Tuning a minibinder against a DUF1832 protein

The target was a DUF1832 domain-containing protein from Bacillaceae, possibly a single domain of it: MAGMKLSKNGFEILQRVMAELEMERPDVLRLAFAKGLTESELIQEREKEEMANIDIPVSVIAKGDDIVLIKHLLIDKVQTQINDEALDKLIISCIEQGLEIMNEELNQLTGADSYFFYLLEKHGIA

The starting binder had 65 residues: MARIFTLKERKKLMSDELTPKEKYEAFQLNIMLESPANTHKKNGISEESYKIISKILNEKIDEIL

Predicted structure:
Amino acid sequence: MAGMKLSKNGFEILQRVMAELEMERPDVLRLAFAKGLTESELIQEREKEEMANIDIPVSVIAKGDDIVLIKHLLIDKVQTQINDEALDKLIISCIEQGLEIMNEELNQLTGADSYFFYLLEKHGIA
Amino acid sequence: MARIFTLKERKKLMSDELTPKEKYEAFQLNIMLESPANTHKKNGISEESYKIISKILNEKIDEIL
């Protein structure tokens, strides 16, 4: 397997976010990962679902030495050691959950609102 | 572009000095500094606003780390 597989639903959300925020695919995927990690209480195990015809290299999320940091953050989240097989599954699950969060956030925005100003407000950084 | 964490900052992110919530927050804020460098963003966020947002994000990351 050359990369991680995204669900069809996740891919549709990804394309929506790219279009509405005018962001490149890698940037959306990284933000989705971070939001899933930060804002989801638990990383949900993904049930069998229809997959999109897209492979996401782990290097899109974890460039160079970042994989060490990302694995550490995930271990803190799940409170157990993670082998390489589980690591890929956890990363894509965070992305999927993050995309769902972003999708809901975009449903609540007006056309005049900036997503980044919304995020600052959400994080209490006025 | 995401901020490149220093060696000291990376060590702190991987330590028990921060709560997991603080670690995830710093990580997400750093990712929020990434901005598509193209003309598609100018209608959503002005360059002036992006500079202000970037300053605020970096200050918050510094506060955590």

The site was mostly helical. The binder's second helix lay across the target's A34, T38 and L73, its first helix met L69 and H72, and its third covered F117 and L120. Acidic target residues, including D66, D76 and D113, dotted the area. All structures and binding effects here were computed, and none was tested experimentally. Mutations always refer to the binder, and each variant was built on the best design so far.

With K41M, the modeled complex seemed just as tightly bound as the start. The lysine had only grazed the target's E22, and methionine found no lasting partner, suggesting little was at stake here. The starting design stayed.

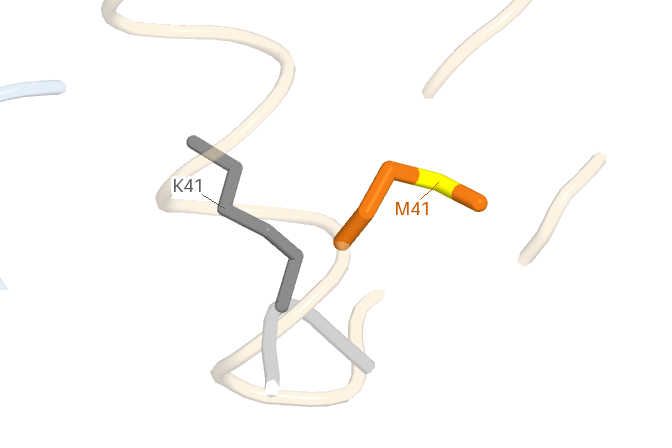
K41M, with the old binder laid onto the new pose and no target residue close enough to draw; close-ups show old side chains in gray, new ones in orange and target residues in blue. Throughout, dashed lines are the polar contacts of just the one model drawn; some don't hold up in repeat predictions, and the text doesn't count them.

Y24Q/Q28E/L57M, set against the starting design, was predicted to be about equivalent and was not kept. Glutamine at 24 held on to the target's T38 but gave up the tyrosine's contacts with L37, L73 and K77. The new glutamate still hydrogen-bonded to the target's H123, and methionine still touched L120.

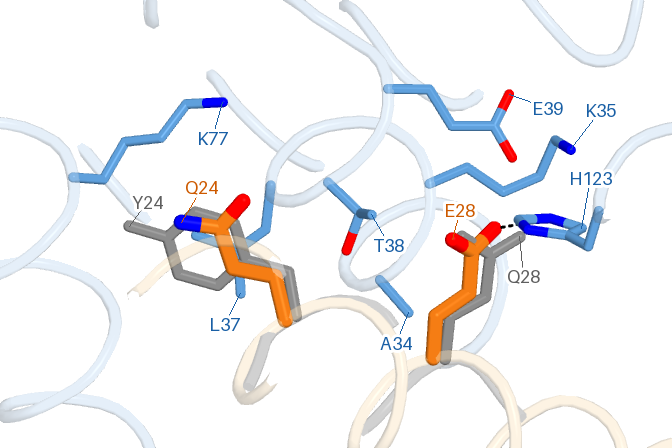
Y24Q and Q28E among the target's A34, K35, L37, T38, E39, K77 and H123.

K23F/L29A/E34D made the binder far less potent in the prediction. It could not be placed reliably, so the new contacts were unknown. Phenylalanine could not replace the lysine's salt bridge to the target's D76, while the other mutations shortened side chains that had reached its I125 and R30. Any of these might have mattered.

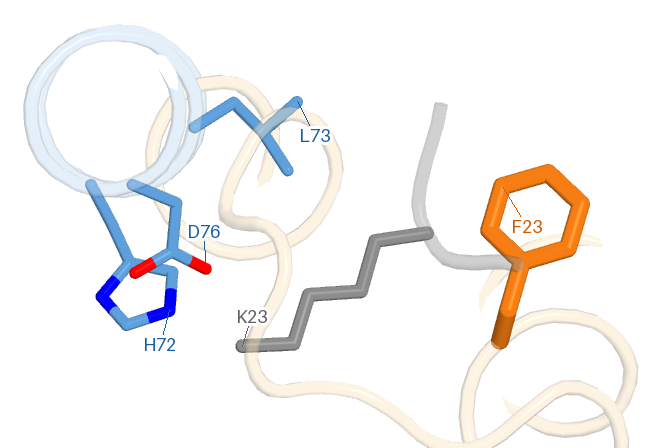
K23F, laid onto the earlier design's pose, near the target's H72, L73 and D76.

Introducing L57H brought a decline in predicted binding. Histidine touched the target's L120 just as leucine had, but a polar ring was probably a poorer match for that greasy side chain.

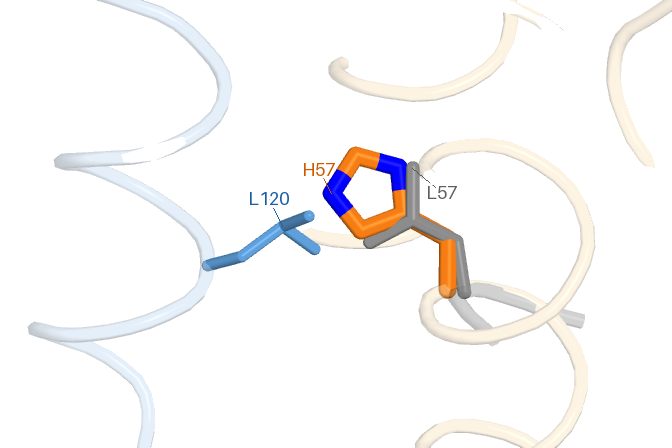
L57H beside the target's L120.

With F27L/Q28K/L29H, the complex was predicted to be far more loosely bound, and its arrangement was uncertain. The binder's F27 had nestled against the target's F33, A34, I70 and L73, a space leucine might have underfilled. Lysine at 28 also put a positive charge where glutamine had touched the target's K35. The causes could not be separated.

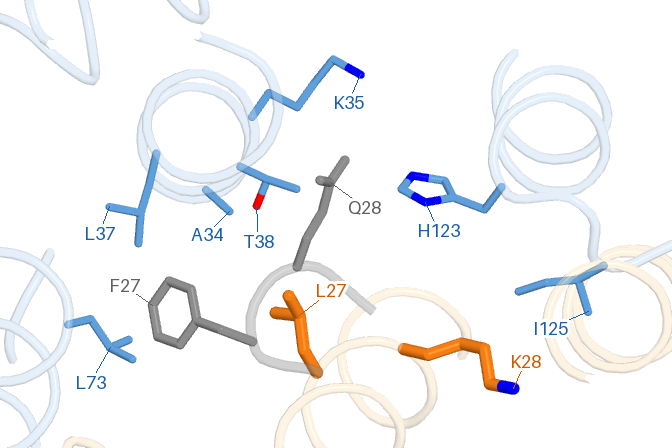
F27L and Q28K, laid onto the earlier design's pose, with target residues including A34, K35, L73 and H123.

M14Q/K23M/I45V came out weaker than the starting design in the calculations. Glutamine at 14 only brushed the target's V68 and L69, where methionine had sat firmly. Methionine at 23 lost the lysine's bonds to the target's H72 and D76, while valine still reached F116. The first two mutations seemed the likelier causes.

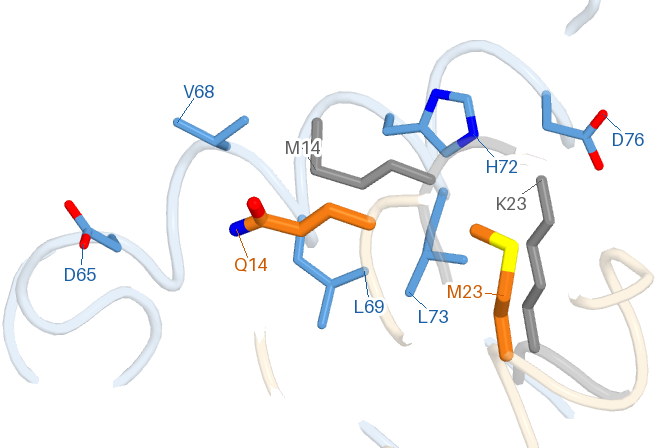
M14Q and K23M near the target's V68, L69, H72, L73 and D76.

Y24F/Q28E/I31V was predicted to make the binder more potent, and it became the best design so far. Phenylalanine gave up the tyrosine's hydrogen bonds to the target backbone at L73 and K77, but kept the surrounding contacts and added D76. Glutamate preserved hydrogen bonds to the target's T38 and H123, and valine still met R30, L31 and A34. Perhaps the hydroxyl at 24 had been an awkward fit, though no mutation was tested alone.

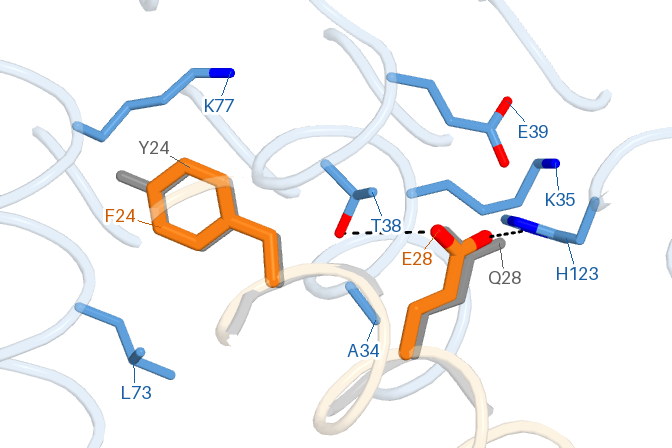
Y24F and Q28E with the target's A34, K35, T38, E39, L73, K77 and H123.

Adding K23M/S46T/I52A produced a large drop in predicted binding. None of the new residues held a lasting contact. Gone were the salt bridge to the target's D76, the serine's hydrogen bonds to its D113 and the isoleucine's contact with its F117.

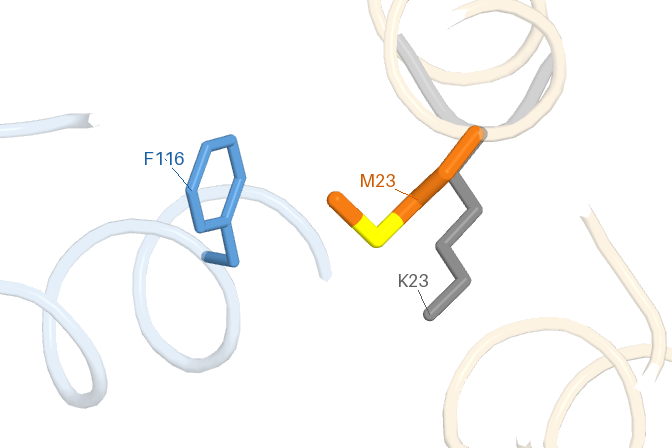
K23M, with the old binder laid onto the new pose and the target's F116 drawn.

With K42N, the modeled complex seemed about as tightly bound as before. Asparagine traded a salt bridge with the target's E24 for hydrogen bonds to that residue and the backbone of E22. It looked like an even exchange, and the lysine stayed.

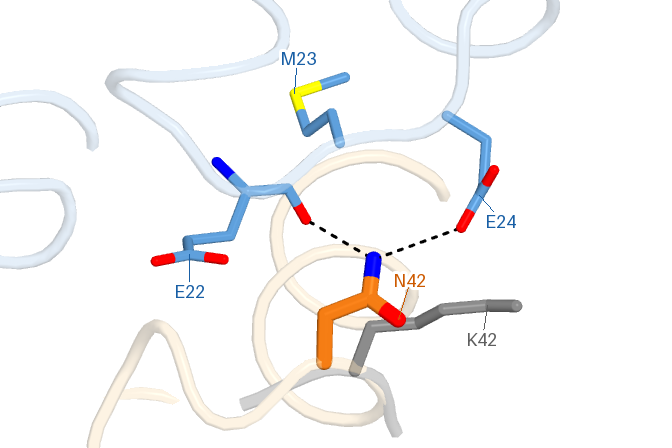
K42N beside the target's E22, M23 and E24.

F24Y/I45M/S46N was computed to be weaker than the best design so far. Tyrosine regained its hydrogen bonds to the target backbone, and methionine at 45 touched the target's F117 instead of A112, D113 and F116. Both S46N and the unchanged binder residue S49 lost hydrogen bonds to the target's D113, so a loosened grip there may have contributed.

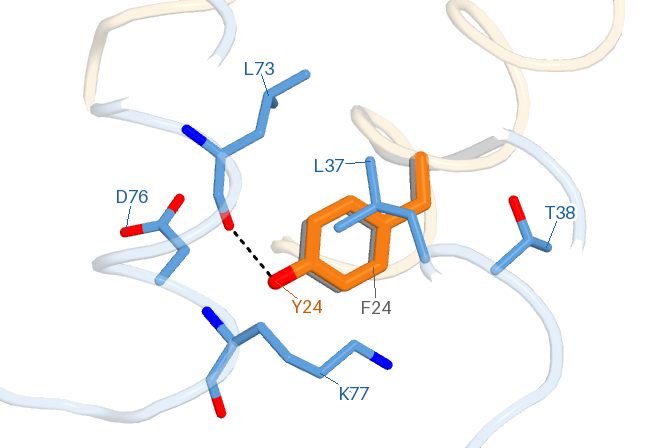
F24Y among the target's L37, T38, L73, D76 and K77.

F27Y left the binder about equally potent in the prediction and was not adopted. The ring stayed against the target's F33, A34, I70 and L73, exchanging L37 for L69. The pocket apparently tolerated a hydroxyl without rewarding it.

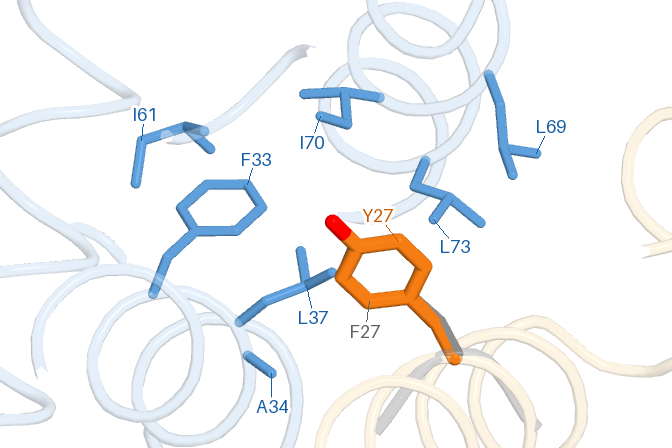
F27Y surrounded by target residues including F33, A34, L69, I70 and L73.

Introducing F5Y/E28R/I45M lowered predicted binding. Tyrosine at 5 largely lost touch with the target's L69, while methionine kept the isoleucine's partners. Arginine still hydrogen-bonded to the target's T38 and H123 but left A34 and K35, possibly repelled by that lysine.

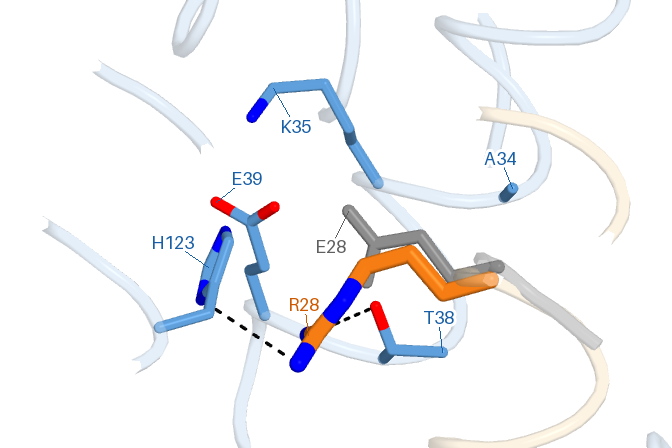
E28R near the target's A34, K35, T38, E39 and H123.

With R10H/K23L/K60L, the complex was predicted to be far looser, and no dependable arrangement emerged. The original residues had formed salt bridges to the target's D66 and D76 and touched its I125. Losing both bridges was a plausible cause, though an unconfirmed one.

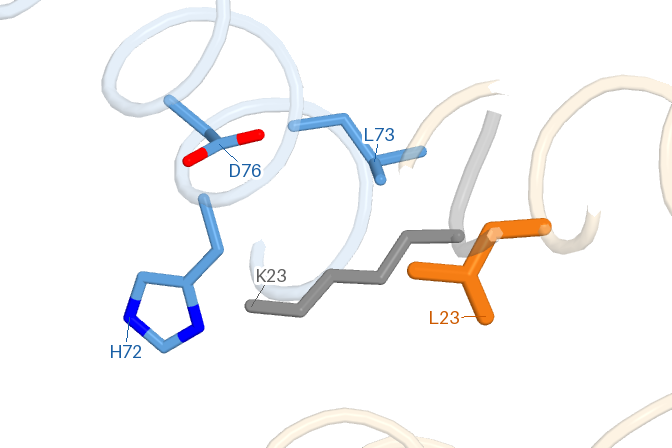
K23L near the target's H72, L73 and D76.

P36A was predicted to be far stronger than the best design so far, and took its place. Both proline and alanine touched the target's F116, so that contact did not explain the gain. Proline lacks the backbone NH that a helix needs for hydrogen bonding, and alanine probably let the second helix settle better. The binder's E28 also gained a salt bridge to the target's K35, while losing its hydrogen bond to T38.

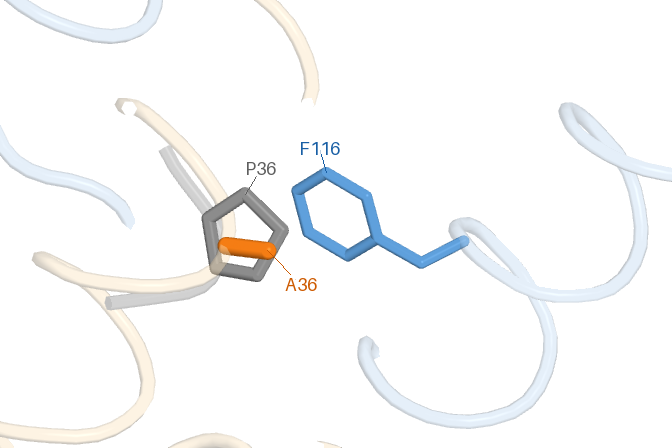
P36A beside the target's F116.

F24Y/E28Q/A36D made the binder less potent in the prediction. Glutamine lost the salt bridge to the target's K35 and the hydrogen bond to H123, bonding to E39 instead. Aspartate put a charge against the target's nonpolar F116, and tyrosine again traded the D76 contact for backbone hydrogen bonds. Each could have contributed.

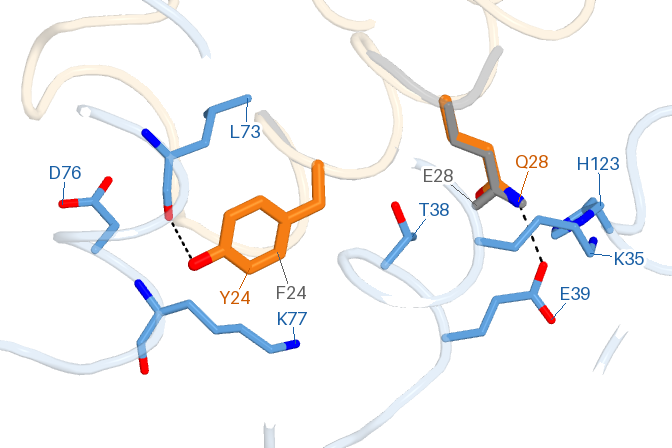
F24Y and E28Q with target residues including K35, T38, E39, D76 and H123.

Introducing E28F/I45K/E47D gave a steep decline in predicted binding, and the binder docked differently. Phenylalanine lay against the target's R30 and A34, without the glutamate's polar bonds. Lysine at 45 paired with the target's D76, whereas isoleucine had met A112 and F116. Position 47 made no lasting contact either way, so the other two mutations seemed more likely to have moved the binder.

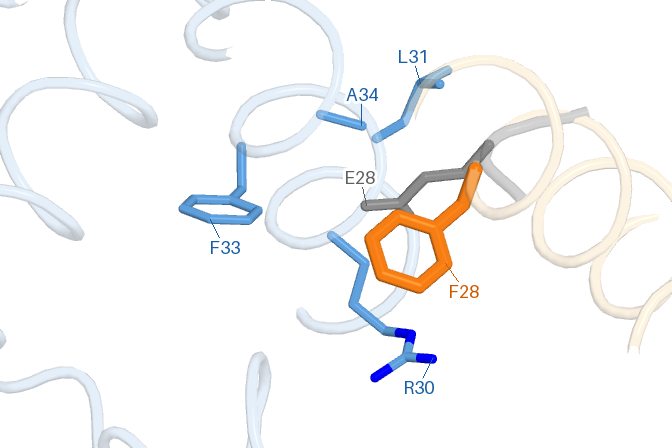
E28F, with the old binder laid onto the new pose, near the target's R30, L31, F33 and A34.

With I4E/T39L/I56K, the modeled complex seemed more tightly bound, and all three mutations were kept. Leucine added the target's F116 to the threonine's contact with M23. Lysine still lay along the target's L120 and I125, and also hydrogen-bonded to the backbone of A126 at the chain's end. Position 4 had no lasting contact before or after. Wider nonpolar coverage and the new bond may both have helped.

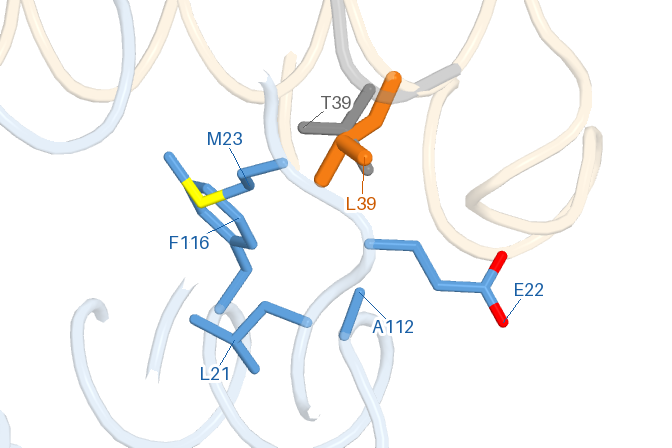
T39L among the target's L21, E22, M23, A112 and F116.

The best design overall carried I4E/Y24F/Q28E/I31V/P36A/T39L/I56K. It had a confidently modeled interface and was predicted to bind far better than the start: MAREFTLKERKKLMSDELTPKEKFEAFELNVMLESAANLHKKNGISEESYKIISKKLNEKIDEIL

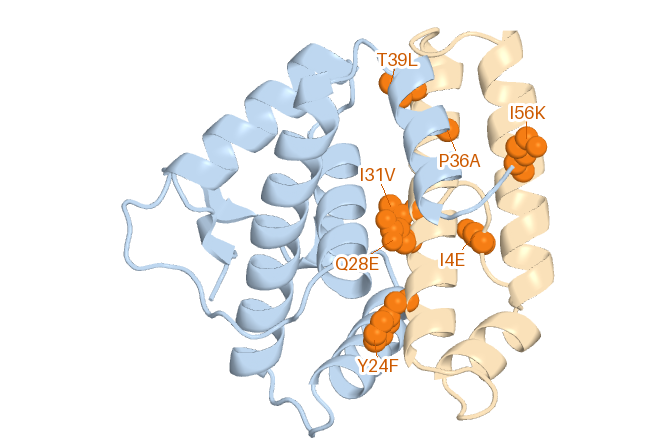
The final complex, with the target in pale blue, the binder in pale orange and side chains that differ from the start as orange spheres.

For this target, the predictions favored a proline-free second helix with alanine at binder position 36, the clearest single gain. They favored rings at 24 and 27 around the target's L73: phenylalanine at 24, and phenylalanine or tyrosine at 27. Nonpolar contacts ran from the binder's F5 and M14 to the target's L69, from V31 to A34, from L39 to M23 and F116, and from I52 and L57 to F117 and L120.

The favored polar pairings were the binder's R10 with the target's D66, K23 with D76, E28 with K35 and H123, S46 with D113, and K56 with the A126 backbone. Binder positions 41 and 42 looked forgiving. The predictions argued against histidine at 57 and, less firmly because those mutations came in groups, against nonpolar residues at 23, positive or aromatic residues at 28, and larger side chains at 46.